# Side-chain requirements for an Fv directed at a Chloroflexota CCA-adding enzyme C-terminal domain protein

The target is a protein from Chloroflexota containing a CCA-adding enzyme C-terminal domain, and the sequence used may represent only one domain. Its site is largely helical, with a basic stretch, a hydrophobic and aromatic patch, and several glutamates. All structures and binding outcomes here come from computation, not experiment.

Target: MKRLNPPAKLTRVVKDTARLKLHLPLLNNPSLKPSEIYYFLQEYAPLAIKANIIAEDEPMIRQHLELFFSKLRYVKPCLNGEELQRLGIPAGTKLGEILEILHKARLDGEVTTKDDEEKLAQRLKP

Starting Fv: VH: EVQLVQSGAEVKKPGESLRISCKGSGYIFTHYAISWVRQMPGKGLEWMGRILPLFNLTNYSPSFQGHVTLSADKSISTAYLQWSSLKASDTAIYYCARNLNMPTGTPDSWGQGTLVTVSS VL: DIQMTQSPSSLSASVGDRVTITCRASQSGVSYFNWYQQKPGKAPKLLIYADDKLQSGVPSRFSGRLSGTDFTLTISSLQPEDFATYYCQQDDFFSATFGQGTKVEIK

Modelled complex:
Amino acid sequence: MKRLNPPAKLTRVVKDTARLKLHLPLLNNPSLKPSEIYYFLQEYAPLAIKANIIAEDEPMIRQHLELFFSKLRYVKPCLNGEELQRLGIPAGTKLGEILEILHKARLDGEVTTKDDEEKLAQRLKP
Amino acid sequence: EVQLVQSGAEVKKPGESLRISCKGSGYIFTHYAISWVRQMPGKGLEWMGRILPLFNLTNYSPSFQGHVTLSADKSISTAYLQWSSLKASDTAIYYCARNLNMPTGTPDSWGQGTLVTVSS
Amino acid sequence: DIQMTQSPSSLSASVGDRVTITCRASQSGVSYFNWYQQKPGKAPKLLIYADDKLQSGVPSRFSGRLSGTDFTLTISSLQPEDFATYYCQQDDFFSATFGQGTKVEIK
């Protein structure tokens, strides 16, 4: 009980490692985009992803895990919700959708600068 | 921010078919799984199954396997729950819910529910 | 097949009380455990996920704890808006199971 944080953290890594192992066959798909890999893996503890990289023999699965671990998990949009509202995008459903579209576009290499993101956001305005 | 809008209430007779829908917005539909949950009048929540639209992959509760079909149309961000032959015991509220991420079974954002009434 | 036994089935408490609801699973394995709140006529709302993580927008008076196969929701100081039915849920990739529910009534 007094050690809830350390045991809970270790339990989460152990659970995530085993749960991710069960899902790995879905990553054996050459058509997956970087954004799809990101959203597949984003909720797993990083150490659980690392453990599966070490253990995985299938080259495509390992490649997808490595891409997420070394690169994709650090990718964020340049624009945030406050900046989008200043561009005239109302808070709520549309704001959240545009944020996810910007993130997807950056993950997939479709936008690379803040200016590119602003142009895309303007095109998506209601 | 995430919104799931379900089709309207249905009144049906036993033996009829039915398909109800769940349209997701505020997120990219293929990034997450969709669960379906039944709540019979005055009863608790029952997980029916889920679909992963990206992979067109379904998992069913044993209690519902063979009795319902889950599907999705990615082009319109819509998930479906379907019966080929309704029973009176199918009278319930049916919820769709988006799961926390693509592979989990943890509903985090819920639709408003669809009341299905099956009576002779 | 994992069975979830939720207790109590109902309780009555005063504003400010500490309330504890327990789910017992027949086994925990690699499952995550979640808590939901449902008010009459409304869809359920996720409160706690992954055993002990607080969902965004949920007040900090709600907490979850897993000890072995006992999964506990605690409301540290009950508020009038906490009148609802609470469900635990076991998240296993291939299946999910809800507890029977606990109705919390405010005196």
């Amino acid at each position: 009980m007094k050690r809830l944080n350390p045991p809970a953290k270790l339990t989460r890594v152990v659970k995530d490692t085993a749960r991710l192992k069960l899902h790995l066959p879905l990553l054996n798909n050459p058509s997956l985009k970087p954004s799809e890999i990101y959203y597949f893996l984003q909720e797993y503890a990083p150490l659980a992803i690392k453990a599966n990289i070490i253990a995985e023999d299938e080259p495509m699965i390992r490649q997808h895990l490595e891409l997420f671990f070394s690169k994709l998990r650090y990718v964020k949009p340049c624009l945030n919700g406050e900046e989008l509202q200043r561009l005239g995008i109302p808070a709520g459903t549309k704001l959240g959708e545009i944020l996810e579209i910007l993130h997807k576009a950056r993950l997939d290499g479709e936008v690379t600068t803040k200016d590119d993101e602003e142009k895309l956001a303007q095109r998506l305005k209601p | 921010e995430v919104q799931l809008v379900q089709s309207g209430a249905e009144v049906k007779k036993p033996g009829e078919s039915l398909r109800i829908s769940c349209k997701g917005s505020g997120y990219i539909f293929t990034h997450y799984a969709i669960s379906w949950v039944r709540q019979m009048p005055g009863k608790g929540l029952e997980w029916m199954g889920r679909i992963l639209p990206l992979f067109n992959l379904t998992n069913y509760s044993p209690s519902f396997q063979g009795h319902v079909t889950l599907s999705a149309d990615k082009s319109i961000s819509t998930a479906y729950l379907q019966w080929s032959s309704l029973k009176a015991s199918d009278t319930a509220i049916y919820y769709c819910a988006r799961n926390l991420n693509m592979p989990t079974g943890t509903p985090d954002s819920w639709g408003q529910g669809t009341l299905v009434t099956v009576s002779s | 097949d994992i069975q979830m036994t939720q207790s109590p089935s109902s309780l009555s408490a005063s504003v400010g009380d500490r309330v504890t609801i327990t789910c017992r699973a027949s086994q925990s394995g690699v499952s995550y455990f979640n808590w939901y709140q449902q008010k009459p006529g409304k869809a359920p709302k996720l409160l706690i996920y992954a055993d002990d993580k607080l969902q965004s927008g949920v007040p900090s008076r709600f907490s979850g704890r897993l000890s072995g196969t006992d999964f506990t929701l605690t409301i540290s100081s009950l508020q009038p808006e906490d009148f609802a039915t609470y469900y635990c849920q076991q998240d296993d990739f291939f299946s999910a199971t809800f507890g029977q529910g606990t109705k919390v009534e405010i005196k």

Numbering is sequential along each chain. Binder residues are labelled VH or VL, and unlabelled residues are the target's. Each round modifies the baseline, the best design so far.

## 1. VH P103→N / VL G29→D

At first pass, VH P103→N / VL G29→D is predicted to help binding, and both substitutions are kept. In CDR-H3, the proline rests against H23 and Y44. Asparagine retains the Y44 contact and hydrogen-bonds to H23, to the F40 backbone and, through its own backbone, to R19. The CDR-L1 aspartate only grazes K15 and A18. The new hydrogen bonds offer a plausible explanation, but neither substitution is tested alone.

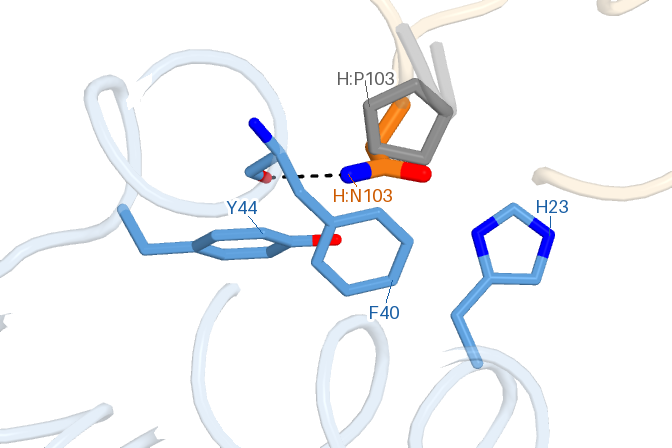
VH P103→N beside H23, F40 and Y44, with the old side chain gray, the new one orange and target residues blue. Throughout, dashed lines are the polar contacts of just the one model drawn; some don't hold up in repeat predictions, and the text doesn't count them.

## 2. VL V30→E

Carrying VL V30→E, the modelled complex appears more stable than the baseline, which it replaces. This CDR-L1 position keeps its A18 contact and backbone hydrogen bond to R19, but loses its packing against that arginine. No salt bridge appears, so any benefit from negative charge near K15 and R19 is an inference.

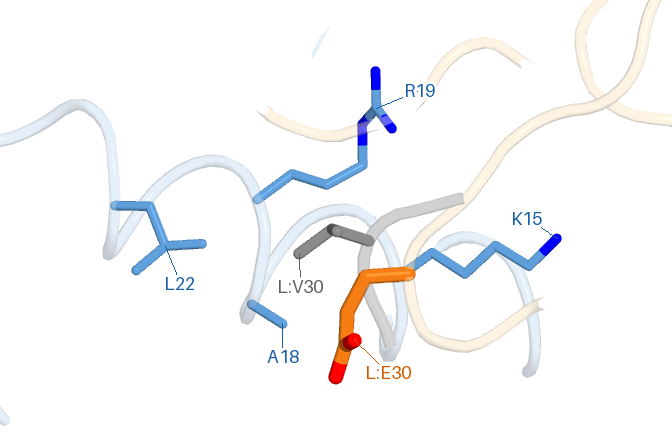
VL V30→E with K15, A18, R19 and L22.

## 3. VH Y27→R

Following VH Y27→R, the target is expected to be bound far worse than by the baseline. The tyrosine only brushes E97 and E100, and arginine finds no lasting partner despite their opposite charge. Contacts from VH E1, VH Q3 and VH G26 to G92, T93 and E97, at the edge of the site, disappear. The ring may therefore help to shape CDR-H1.

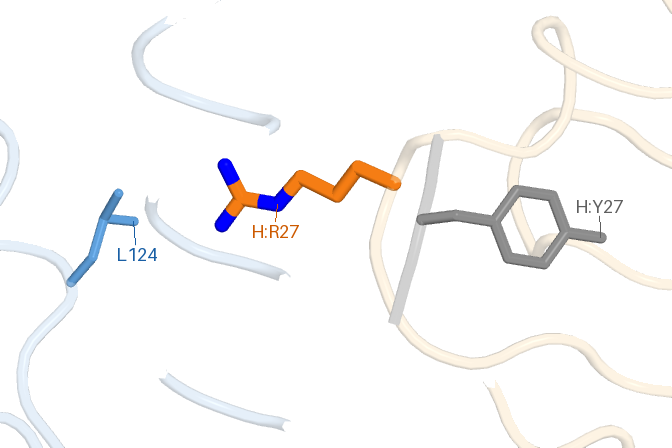
VH Y27→R with L124, the old binder superimposed on the new pose.

## 4. VH H31→I

VH H31→I seems to hurt predicted binding. The CDR-H1 histidine lies against Y39, E100 and K104 and hydrogen-bonds to E100, whereas isoleucine reaches only Y39. Although VH Y32 picks up a bond to E100, a purely hydrophobic side chain seems poorly suited to these charged neighbours.

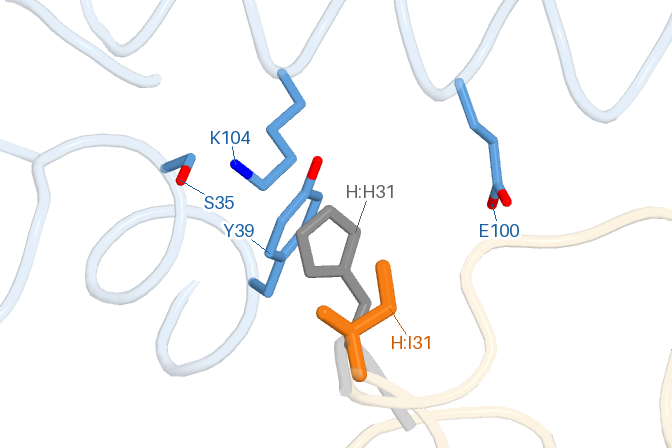
VH H31→I with S35, Y39, E100 and K104.

## 5. VH N103→R / VL S31→L

With VH N103→R / VL S31→L, the computed complex is far less stable than the baseline. Arginine moves to E43 and Y44, abandoning the asparagine's contacts with H23 and F40. In CDR-L1, leucine loses the backbone hydrogen bond that serine makes to K15. Either larger residue could be responsible.

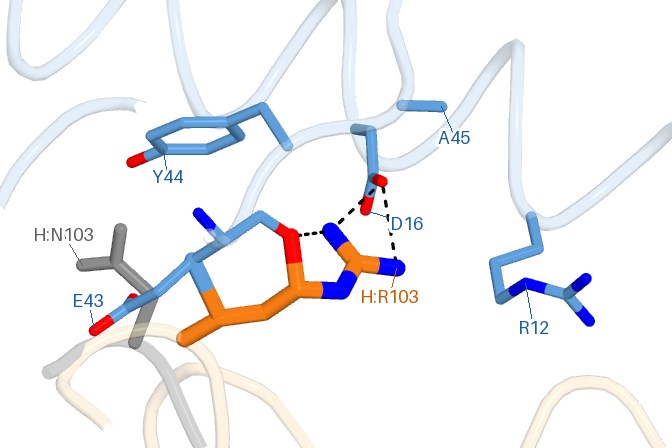
VH N103→R with R12, D16, E43, Y44 and A45, the old binder superimposed on the new pose.

## 6. VH Y32→S

After VH Y32→S, predicted binding is far weaker than the baseline's. This CDR-H1 tyrosine leans on Y39, while serine makes no persistent target contact. The edge contacts lost in round 3 vanish again, suggesting that the ring both covers Y39 and steadies its loop.

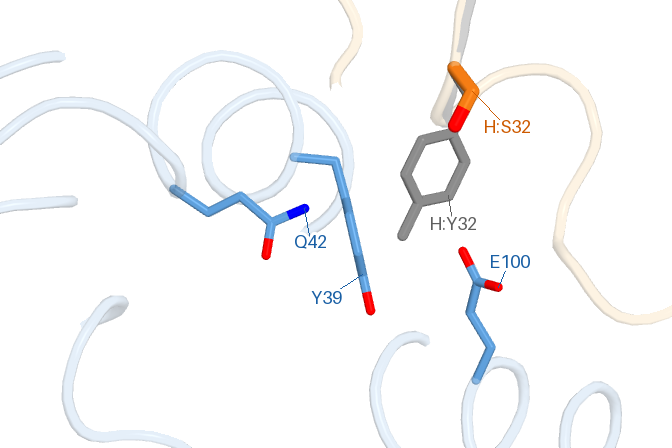
VH Y32→S with Y39, Q42 and E100.

## 7. VL D52→N

VL D52→N seems neutral for predicted binding, and the baseline stands. The CDR-L2 aspartate forms a salt bridge with R12, whereas the uncharged amide merely skims A8. The bridge apparently contributes little, perhaps because water competes for both charges.

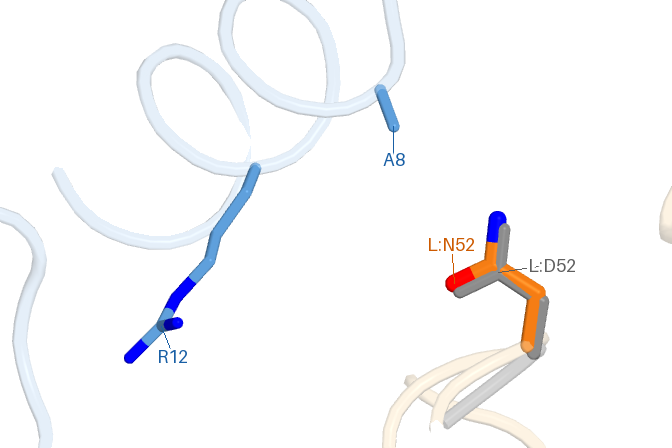
VL D52→N with A8 and R12.

## 8. VH L54→Y

Carrying VH L54→Y, the modelled complex appears about as stable as the baseline, so leucine stays. In CDR-H2, tyrosine preserves the contact with E36, adds a hydrogen bond to it and reaches L32. There is room for a ring, but the extra contacts bring no clear gain.

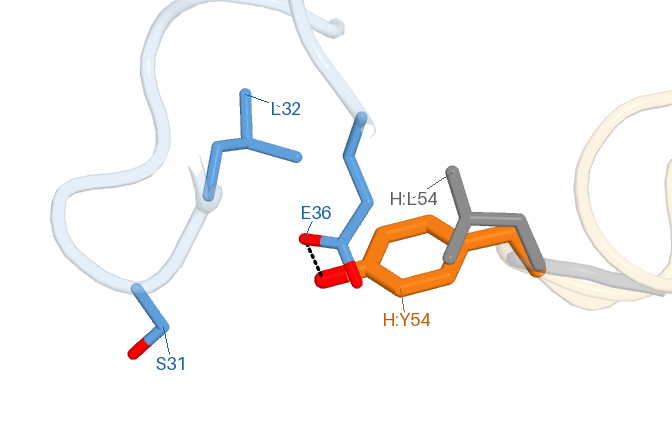
VH L54→Y with the target's S31, L32 and E36.

## 9. VH Y32→T / VL Y32→I

Following VH Y32→T / VL Y32→I, the target is predicted to be bound far worse than by the baseline. Neither replacement holds a target contact. VH loses its ring against Y39, and VL loses a CDR-L1 tyrosine that spans R12, K15 and R19 and hydrogen-bonds to D16 and the R12 backbone. Round 6 suggests that the VH substitution could suffice, although the two are not separated here.

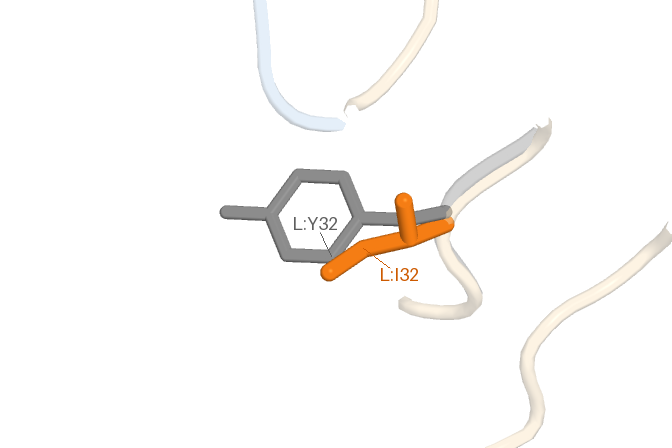
VL Y32→I, with the old binder superimposed on the new pose and no target residue near enough to draw.

## 10. VH I28→F

VH I28→F appears to weaken computed binding. Like isoleucine, phenylalanine sits against E100, I101 and K104, but the backbone hydrogen bond to E100 is lost and the edge contacts rearrange. The bulkier ring may push CDR-H1 out of position.

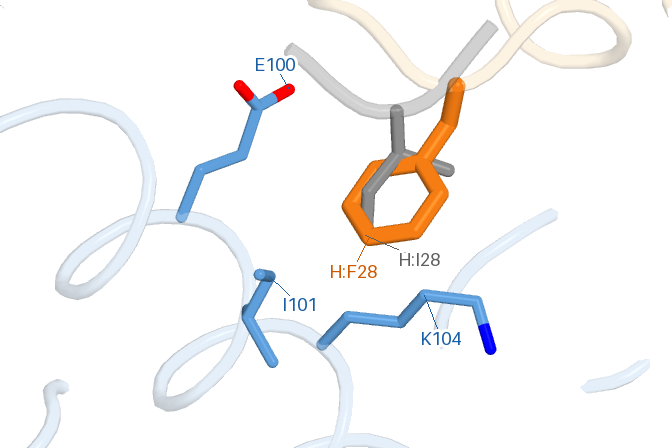
VH I28→F with E100, I101 and K104.

## 11. VL Y32→R / VL F93→Y

With VL Y32→R / VL F93→Y, the predicted complex is less stable than the baseline. The pose shifts, and arginine exchanges the tyrosine's contacts for a salt bridge with E43, while sitting close to the like-charged R12. In CDR-L3, the ring leaves L22 and H23 for R12 and R19, hydrogen-bonding to R12. Repulsion may contribute, but the paired substitutions obscure the cause.

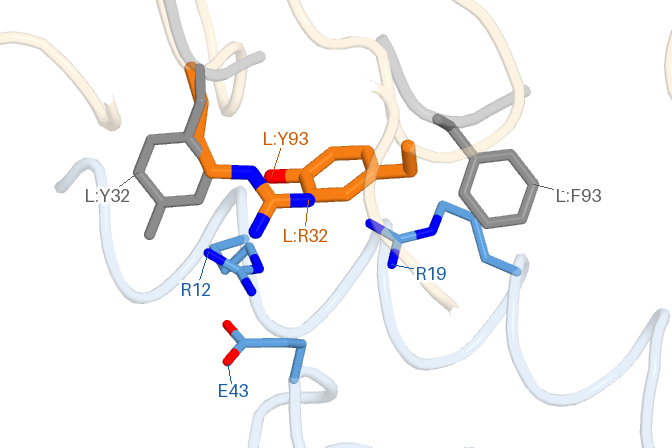
VL Y32→R / VL F93→Y with R12, R19 and E43, the old binder superimposed on the new pose.

## 12. VH L57→W / VL S31→T

After VH L57→W / VL S31→T, binding is expected to be far worse than the baseline's. Tryptophan in CDR-H2 still meets L26, and threonine keeps the backbone bond to K15, so local contacts do not explain the result. The distant edge contacts change again, possibly because added bulk at either position alters how the Fv sits.

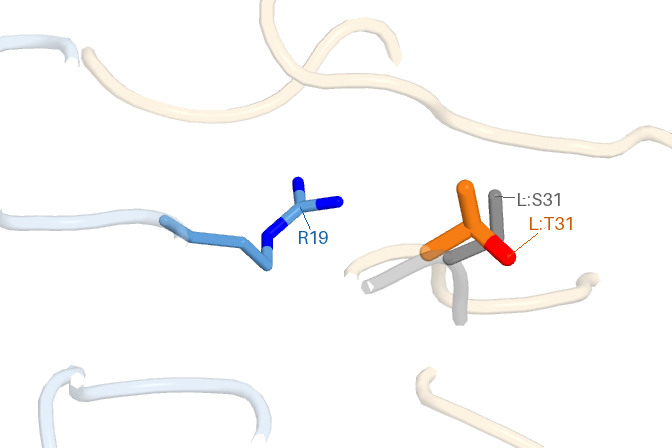
VL S31→T with R19.

## 13. VL F93→V

VL F93→V seems to help predicted binding and enters the baseline. Phenylalanine contacts L22 and H23, whereas valine contacts R19 and L22. Hydrogen bonds also appear from VH R50 to H23 and from the VH N103 backbone to E43. The smaller residue may let neighbouring loops settle, though each bond also occurs in variants that bring no improvement.

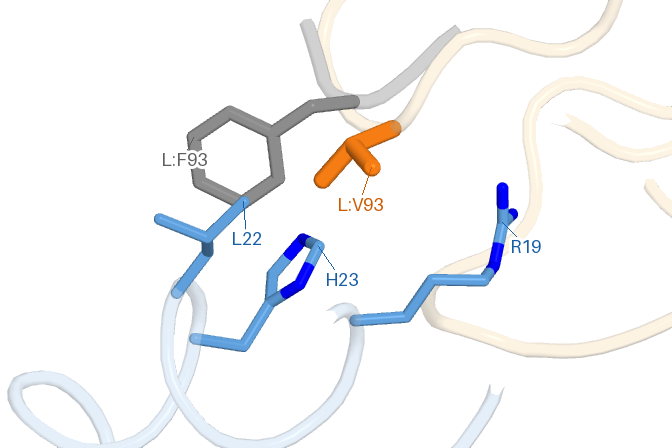
VL F93→V with R19, L22 and H23.

## 14. VL Y32→V

Carrying VL Y32→V, the modelled complex appears about as stable as the baseline, which is retained. Valine touches only R19, giving up the tyrosine's hydrogen bonds and its packing against R12 and K15. These interactions are apparently dispensable in this background, which points further towards VH as the source of the loss in round 9.

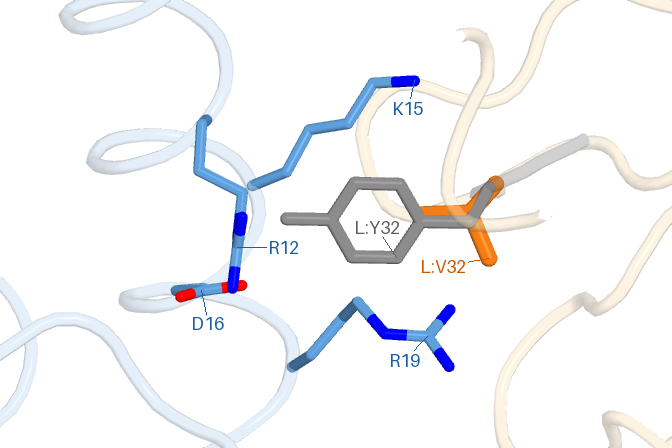
VL Y32→V with R12, K15, D16 and R19.

## 15. VH L57→R

Following VH L57→R, the target is expected to be bound about as well as by the baseline, and the substitution is not kept. Arginine preserves the L26 contact, presumably through its aliphatic stem. The bond from VH R50 to H23 disappears without evident cost, so it is unlikely to explain round 13 alone.

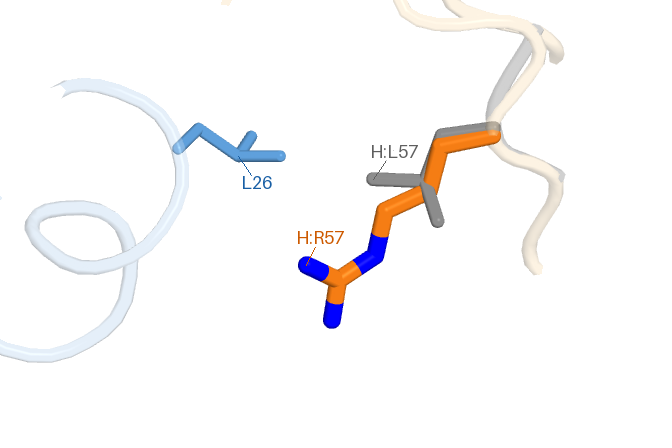
VH L57→R with L26.

## The final design and what the target favors

The best design, from round 13, carries VH P103→N / VL G29→D / VL V30→E / VL F93→V. Its interface is modelled with confidence, and it is predicted to bind far better than the starting Fv.

Final Fv: VH: EVQLVQSGAEVKKPGESLRISCKGSGYIFTHYAISWVRQMPGKGLEWMGRILPLFNLTNYSPSFQGHVTLSADKSISTAYLQWSSLKASDTAIYYCARNLNMNTGTPDSWGQGTLVTVSS VL: DIQMTQSPSSLSASVGDRVTITCRASQSDESYFNWYQQKPGKAPKLLIYADDKLQSGVPSRFSGRLSGTDFTLTISSLQPEDFATYYCQQDDVFSATFGQGTKVEIK

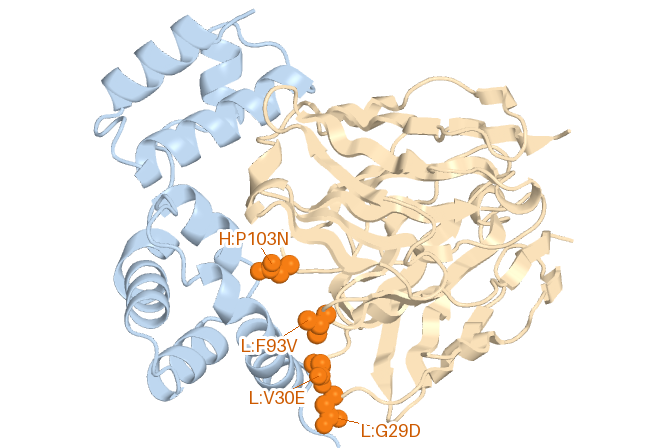
The final complex, with the target pale blue, the binder pale orange and side chains that differ from the start as orange spheres.

The predictions depend most clearly on CDR-H1. They favor tyrosine at VH 27 and VH 32, a hydrogen-bonding histidine at VH 31 facing E100, and a compact aliphatic residue at VH 28 against I101. VH F55 and VH M102 cover the hydrophobic patch around F40, but remain untested. Beside them, a small polar amide appears to suit VH 103, although its benefit is seen only together with VL D29.

Along the basic helix, the predictions favor glutamate at VL 30 and valine over phenylalanine at VL 93. VL 32, VL 52, VH 54 and VH 57 each tolerate a quite different side chain, so a visible contact need not be a decisive one. The models argue against removing the CDR-H1 rings, enlarging VH 28 or making VH 31 purely hydrophobic. Less certainly, since the evidence comes from paired substitutions, they discourage extra bulk at VL 31, tryptophan at VH 57, and arginine at VH 103 or VL 32.